The target is Macro domain-containing protein.

Target sequence: MLKYKVGDLIEAVKSGEVNVFAHGCNCYCTMGSGIAPLIKEAFPKMYAADLKTEKGDKTKLGTCTVAFLNDGSLAGFNLYSQYGYNRRKQGLRDLDYNALYDSMVEMKKLLQSYTDGPMDIYRIGFPKLGAGLAGGDWNVIEAMIKSIFHDCDVTVYILPEKK

Starting binder sequence: MTENEKKRVEQKERLQKQIKTTEDKEIKKLAKKMDKTVDKVLNGEDVKKSAKKILKLLVKLFEKNAPSEVLKTAIKILNLAEAVRDE

Predicted structure:
Amino acid sequence: MLKYKVGDLIEAVKSGEVNVFAHGCNCYCTMGSGIAPLIKEAFPKMYAADLKTEKGDKTKLGTCTVAFLNDGSLAGFNLYSQYGYNRRKQGLRDLDYNALYDSMVEMKKLLQSYTDGPMDIYRIGFPKLGAGLAGGDWNVIEAMIKSIFHDCDVTVYILPEKK
Amino acid sequence: MTENEKKRVEQKERLQKQIKTTEDKEIKKLAKKMDKTVDKVLNGEDVKKSAKKILKLLVKLFEKNAPSEVLKTAIKILNLAEAVRDE
């Protein structure tokens, strides 16, 4: 079941409101835009996991990396949903919808492999994946999330507009 | 025919094959509508409107729990339509 909450995803992770979180990543190990620098600062193991991959490797598209936090009770996923980050300067889209879909399917498979029980033990926090600087249409992305994580406890965090 | 045009035709042909093998009547109907809309994109007709319609059809395919192979083809169709729009 997917819910929306006005709030800060990073604070929800820190407070234990969610035990799984994810964000979209380019394939160049930058974490320089959007929520990524905040994740890098708050959860250094997320960037460490990204840095173990090869910078600029296109085969990362559609995959993810995971960092385990709080002695394994919290998992963060870097979803390789775009190759670069410069197409938006030309009025084009950086998000690769197939890569986002495939990366979330891989994330779901990993979460399934971590438990023998029901999937609703996962309280998953997402930002509005791919809809900001990456240029994706949230209606498509929301539909992907609802389809893939239908049996999880999913919250999409939306920052207040006044910021 | 250019390489981009060949790739676009290949994705439409893949969709047509999936329409033939899909048993769910509602999913088949949505995929058929997508196939007709792709024709407008390939002919350069109402490309902006057609890309929006393909996007809406893709959302409906997700809502109807279409098989993953159909969804991945429909996503590629959306990507191609948006590429034509942005040319």

All structures and binding outcomes here are computed predictions, not measurements.

Problem: What does L78V, on helix 4 of the binder, do to the starting design?

Solution: The mutant ranks about the same, so the starting design remains the running best. Leucine and the shorter valine both rest against the target's Tyr97. Binder Ile75 loses its contact with target Met144, at no evident cost.

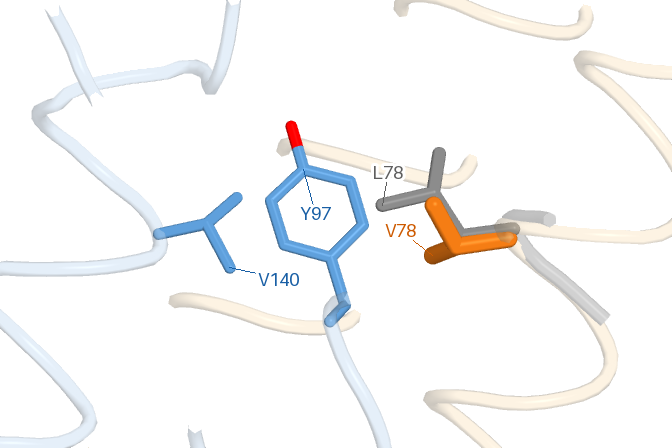
L78V beside target Tyr97 and Val140, with the old side chain in gray, the new one in orange and the target's residues in blue. In every panel, a dashed line is a polar contact in that particular model; only those that persist from model to model count as bonds in the text.

Problem: How does A83D, which puts a negative charge on helix 4, fare?

Solution: The modelled interface improves, and this mutant becomes the running best. Ala83 has no lasting contact with the target, whereas aspartate just reaches the target's Arg93. Attraction between opposite charges may explain the gain, although binder Leu78 also picks up packing against target Val140.

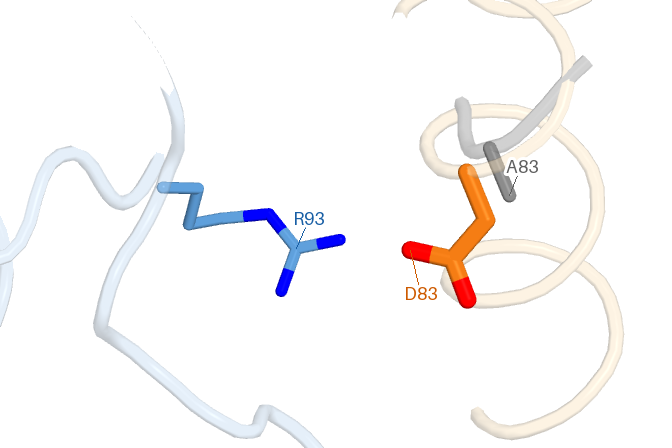
A83D shown with target Arg93.

Problem: With Asp83 in place, what follows from S68K on the same helix?

Solution: The mutant is a better predicted binder, and S68K is carried forward. Serine grazes the target's Tyr101, and lysine only brushes Tyr101 and Val105, which explains little. Elsewhere, binder Asp83 now forms a salt bridge with target Arg93, so the benefit may be indirect.

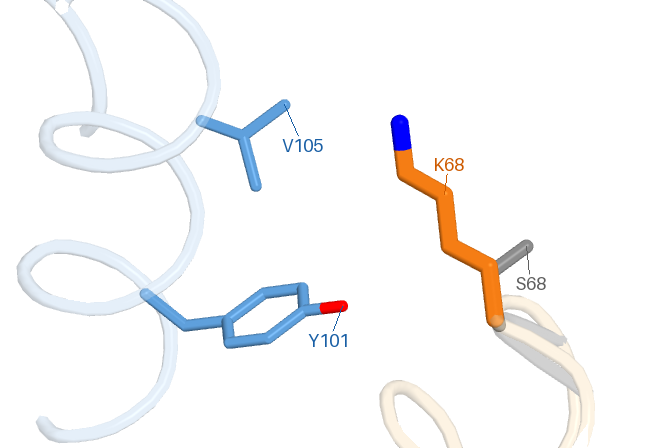
S68K beside target Tyr101 and Val105.

Problem: L71M exchanges one hydrophobic side chain for another on helix 4. Does it matter?

Solution: The mutant ranks far worse than the running best, and Leu71 stays. Leucine lightly touches the target's Tyr101 and Ser147; methionine keeps only the touch on Tyr101, and the salt bridge from binder Asp83 to target Arg93 disappears. Such faint direct contacts hardly account for so large a drop. Perhaps the branched leucine helps hold the binder's helices in position.

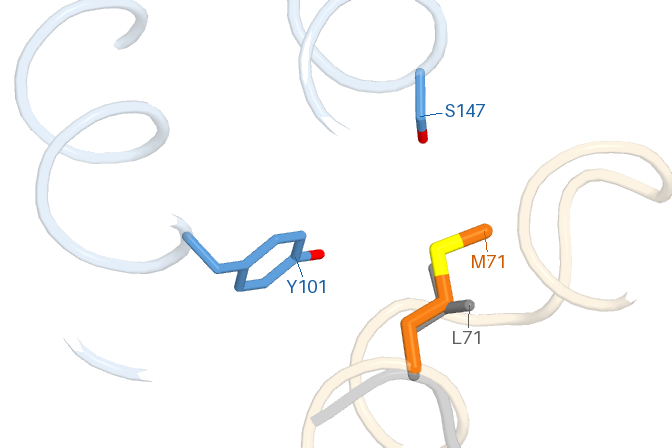
L71M with target Tyr101 and Ser147.

Problem: What happens when L55A shortens a side chain on helix 3?

Solution: The mutation is predicted to be advantageous and joins S68K/A83D in the running best. Leu55 lies against the target's Asp137 and Val140, which alanine scarcely reaches. Other binder residues gain, however: Val59 meets target Ala143, Asn79 makes a backbone hydrogen bond with target Arg93, and Glu82 hydrogen-bonds to target Tyr97. Removing greasy bulk beside a charged aspartate plausibly lets both helices settle more snugly.

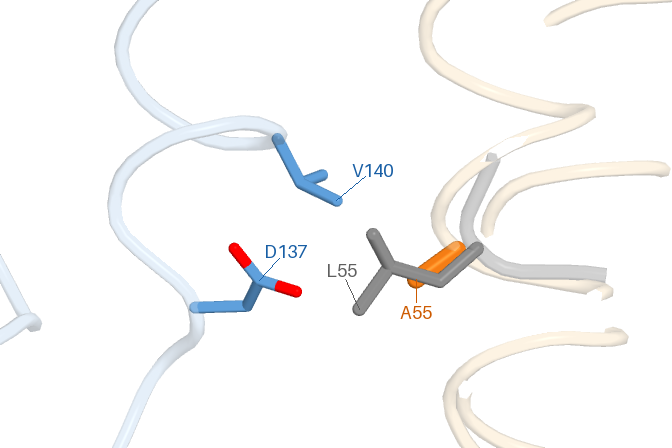
L55A next to target Asp137 and Val140.

Problem: F62V also shortens a side chain on helix 3. How does it compare with the running best?

Solution: The modelled interface deteriorates sharply, so Phe62 is retained. Its ring spans the target's Tyr101, Ala143, Met144 and Ser147, while valine reaches only Ala143. Binder Lys72 also stops packing against target Tyr101, and binder Lys68 is no longer near target Lys109. This largely nonpolar patch seems to need a broad side chain to cover it.

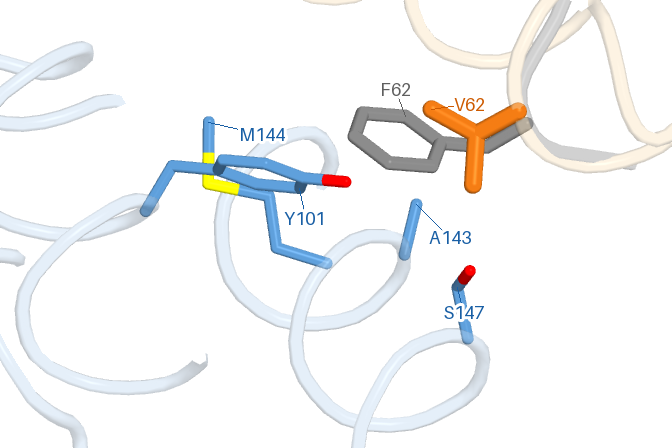
F62V among target Tyr101, Ala143, Met144 and Ser147.

Problem: What is the effect of K76R, a swap of positive side chains on helix 4?

Solution: It is predicted to be tolerated, with no real change in rank, and the running best keeps Lys76. Either residue leans on the target's Asn98. Arginine offers more hydrogen-bond donors but finds no new partner for them.

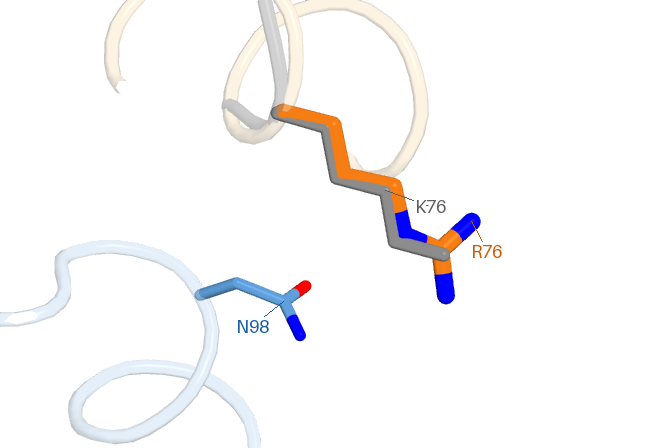
K76R alongside target Asn98.

Problem: N79Q lengthens an amide side chain on helix 4 by one carbon. Where does this mutant rank?

Solution: It comes out about level with the running best and is not adopted. Asn79 hydrogen-bonds to the target's Arg93, Asp96 and the backbone of Tyr97, and also packs against Tyr97. Glutamine preserves the bonds to Asp96 and Tyr97 and lies against all three residues, which may offset the loss of hydrogen bonding to Arg93.

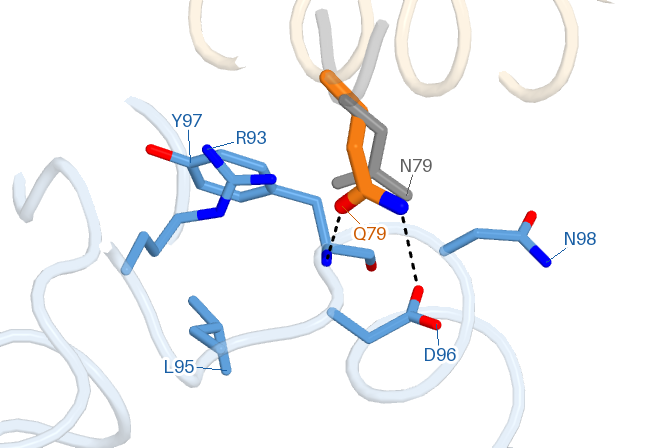
N79Q with target Arg93, Asp96, Tyr97 and their neighbours.

Problem: How does the design respond when I75F places an aromatic ring on helix 4?

Solution: The mutant is a poorer predicted binder, and Ile75 remains. Both side chains sit among the target's Tyr97, Asn98, Tyr101 and Met144, but the surroundings shift. Binder Val59 loses target Ala143, and binder Glu82 comes near the like-charged target Asp137. New links, a backbone hydrogen bond from binder Lys72 to target Asn98 and a salt bridge from binder Asp83 to target Arg87, do not compensate. The ring probably nudges the binder out of its preferred seat.

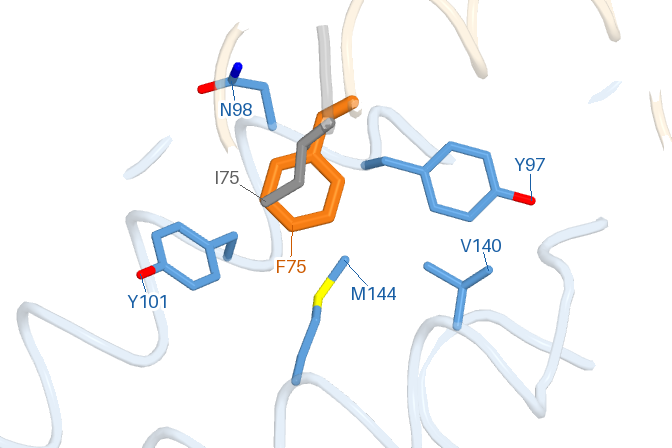
I75F amid target Tyr97, Asn98, Tyr101, Val140 and Met144.

Problem: What comes of K68Y, which replaces a charge on helix 4 with a ring?

Solution: The calculation has no clear preference, so Lys68 stays. In the running best, this lysine lies near the target's Lys109, another positive charge. Tyrosine removes that pairing and packs against target Tyr101, yet these seemingly helpful changes leave the rank much as it is.

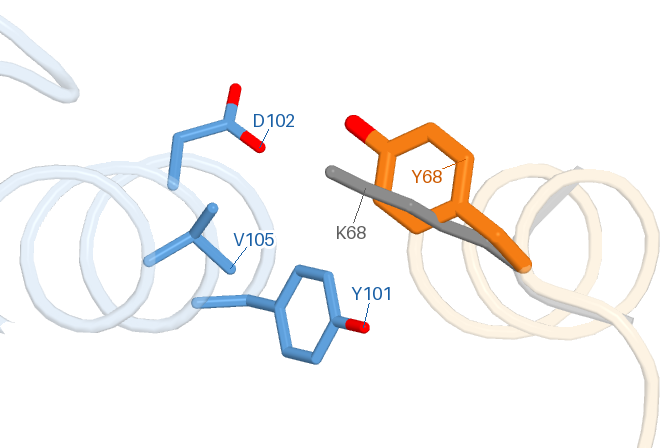
K68Y near target Tyr101, Asp102 and Val105.

Problem: How does K68I, a branched aliphatic choice at that position, perform?

Solution: It ranks about the same as the running best, which is unchanged. Isoleucine also trades the proximity to target Lys109 for packing on target Tyr101. Extra contact from this position appears to be worth little, whether aromatic or aliphatic.

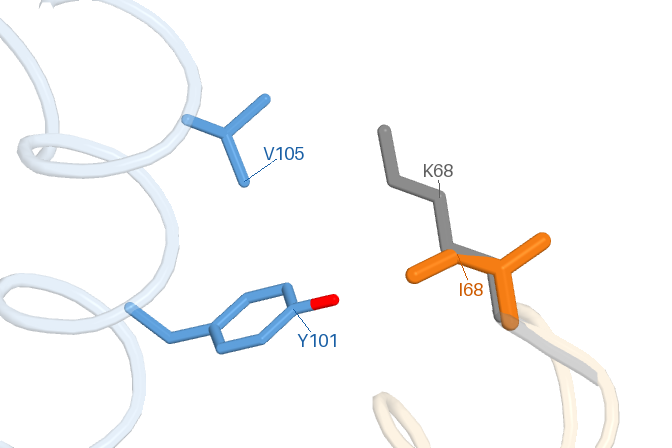
K68I with target Tyr101 and Val105.

Problem: And what of the smaller side chain introduced by K68V?

Solution: The mutation is predicted to be neutral and is not kept. Valine only skims the target's Tyr101, yet does about as well as lysine. Since tyrosine and isoleucine do too, lysine's earlier advantage over serine is unlikely to depend on its charge.

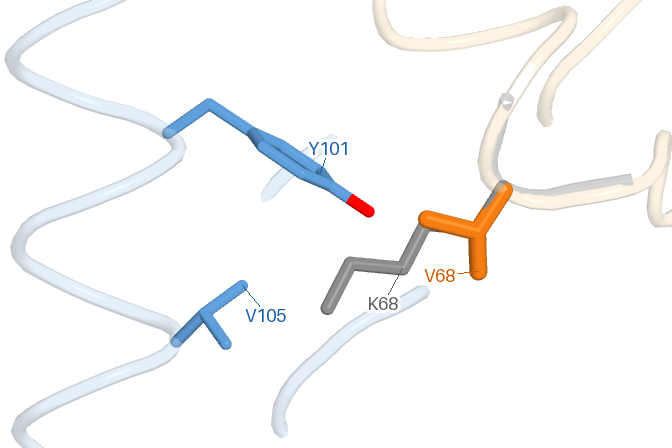
K68V shown with target Tyr101 and Val105.

Problem: N79V turns an amide on helix 4 into a hydrocarbon of similar size. What is the result?

Solution: The mutation is disfavored by the calculation, and Asn79 is retained. Valine still rests on the target's Tyr97, but the hydrogen bonds to Arg93, Asp96 and the Tyr97 backbone are gone. Binder Glu82 also loses its packing against target Arg93, while binder Lys68 gains some against target Tyr101. Given that glutamine is tolerated, this site seems to prefer a side chain that can hydrogen-bond.

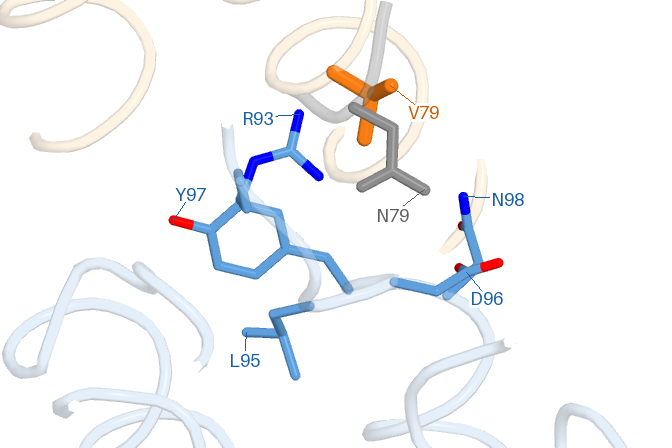
N79V beside target Arg93, Asp96, Tyr97 and adjacent residues.

Problem: Does E82Q, which removes a negative charge from helix 4, change the ranking?

Solution: Not appreciably, and the running best keeps Glu82. Glutamate forms a salt bridge with the target's Arg93 and a hydrogen bond with Tyr97, packing against both. Glutamine maintains the packing and hydrogen-bonds to each, which apparently serves as well as the charge pair.

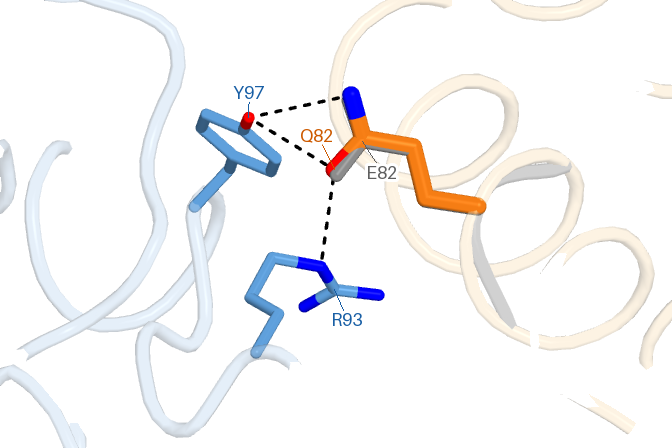
E82Q with target Arg93 and Tyr97.

Problem: What does I75W, bringing tryptophan into helix 4, do?

Solution: The mutant ranks far worse and is dropped. Isoleucine nestles against the target's Tyr97, Asn98, Tyr101 and Met144, but with tryptophan the binder cannot be placed reliably, so no new contacts can be described. Together with the phenylalanine result, this suggests that the site has too little room for large rings.

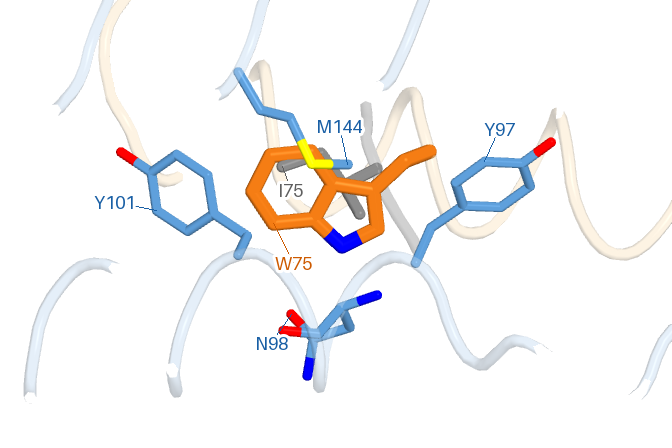
I75W with target Tyr97, Asn98, Tyr101 and Met144.

The best design overall is L55A/S68K/A83D, which ranks far better than the start and has a confidently predicted interface.

Final binder sequence: MTENEKKRVEQKERLQKQIKTTEDKEIKKLAKKMDKTVDKVLNGEDVKKSAKKIAKLLVKLFEKNAPKEVLKTAIKILNLAEDVRDE

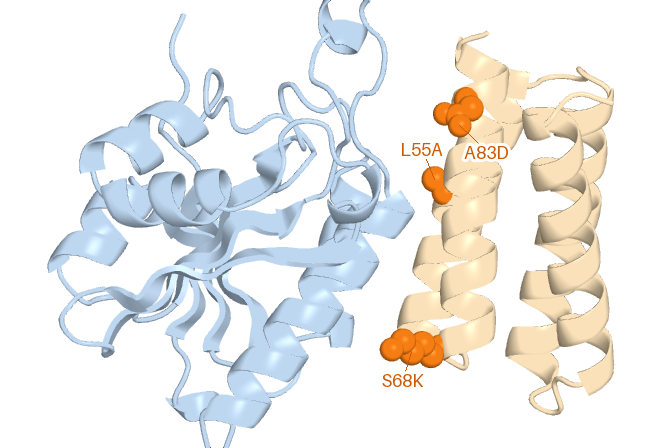
The whole final complex, with the target in pale blue, the binder in pale orange and the side chains of L55A/S68K/A83D as orange spheres.

For this target, the predictions favor a closely fitted hydrophobic centre. Binder Phe62 supplies a broad ring over target Tyr101, Ala143, Met144 and Ser147, and binder Ile75 supplies a medium aliphatic side chain against Tyr97, Asn98, Tyr101 and Met144. The binder's Val59 and Leu78 extend the packing to target Val140, and its Lys72 pairs with target Asp102. At the margins, alanine is preferred to leucine at binder position 55, and leucine to methionine at 71.

The predictions also favor polar partners for the target's Arg93, Asp96 and Tyr97: an amide at binder position 79, glutamate or glutamine at 82, and aspartate at 83. There is latitude at binder position 68, where lysine, tyrosine, isoleucine and valine rank alike, and conservative swaps are tolerated at 76 and 78. The changes to avoid, as modelled, are shrinking Phe62, putting a large ring at 75, replacing Leu71 with methionine and stripping position 79 of its hydrogen bonds.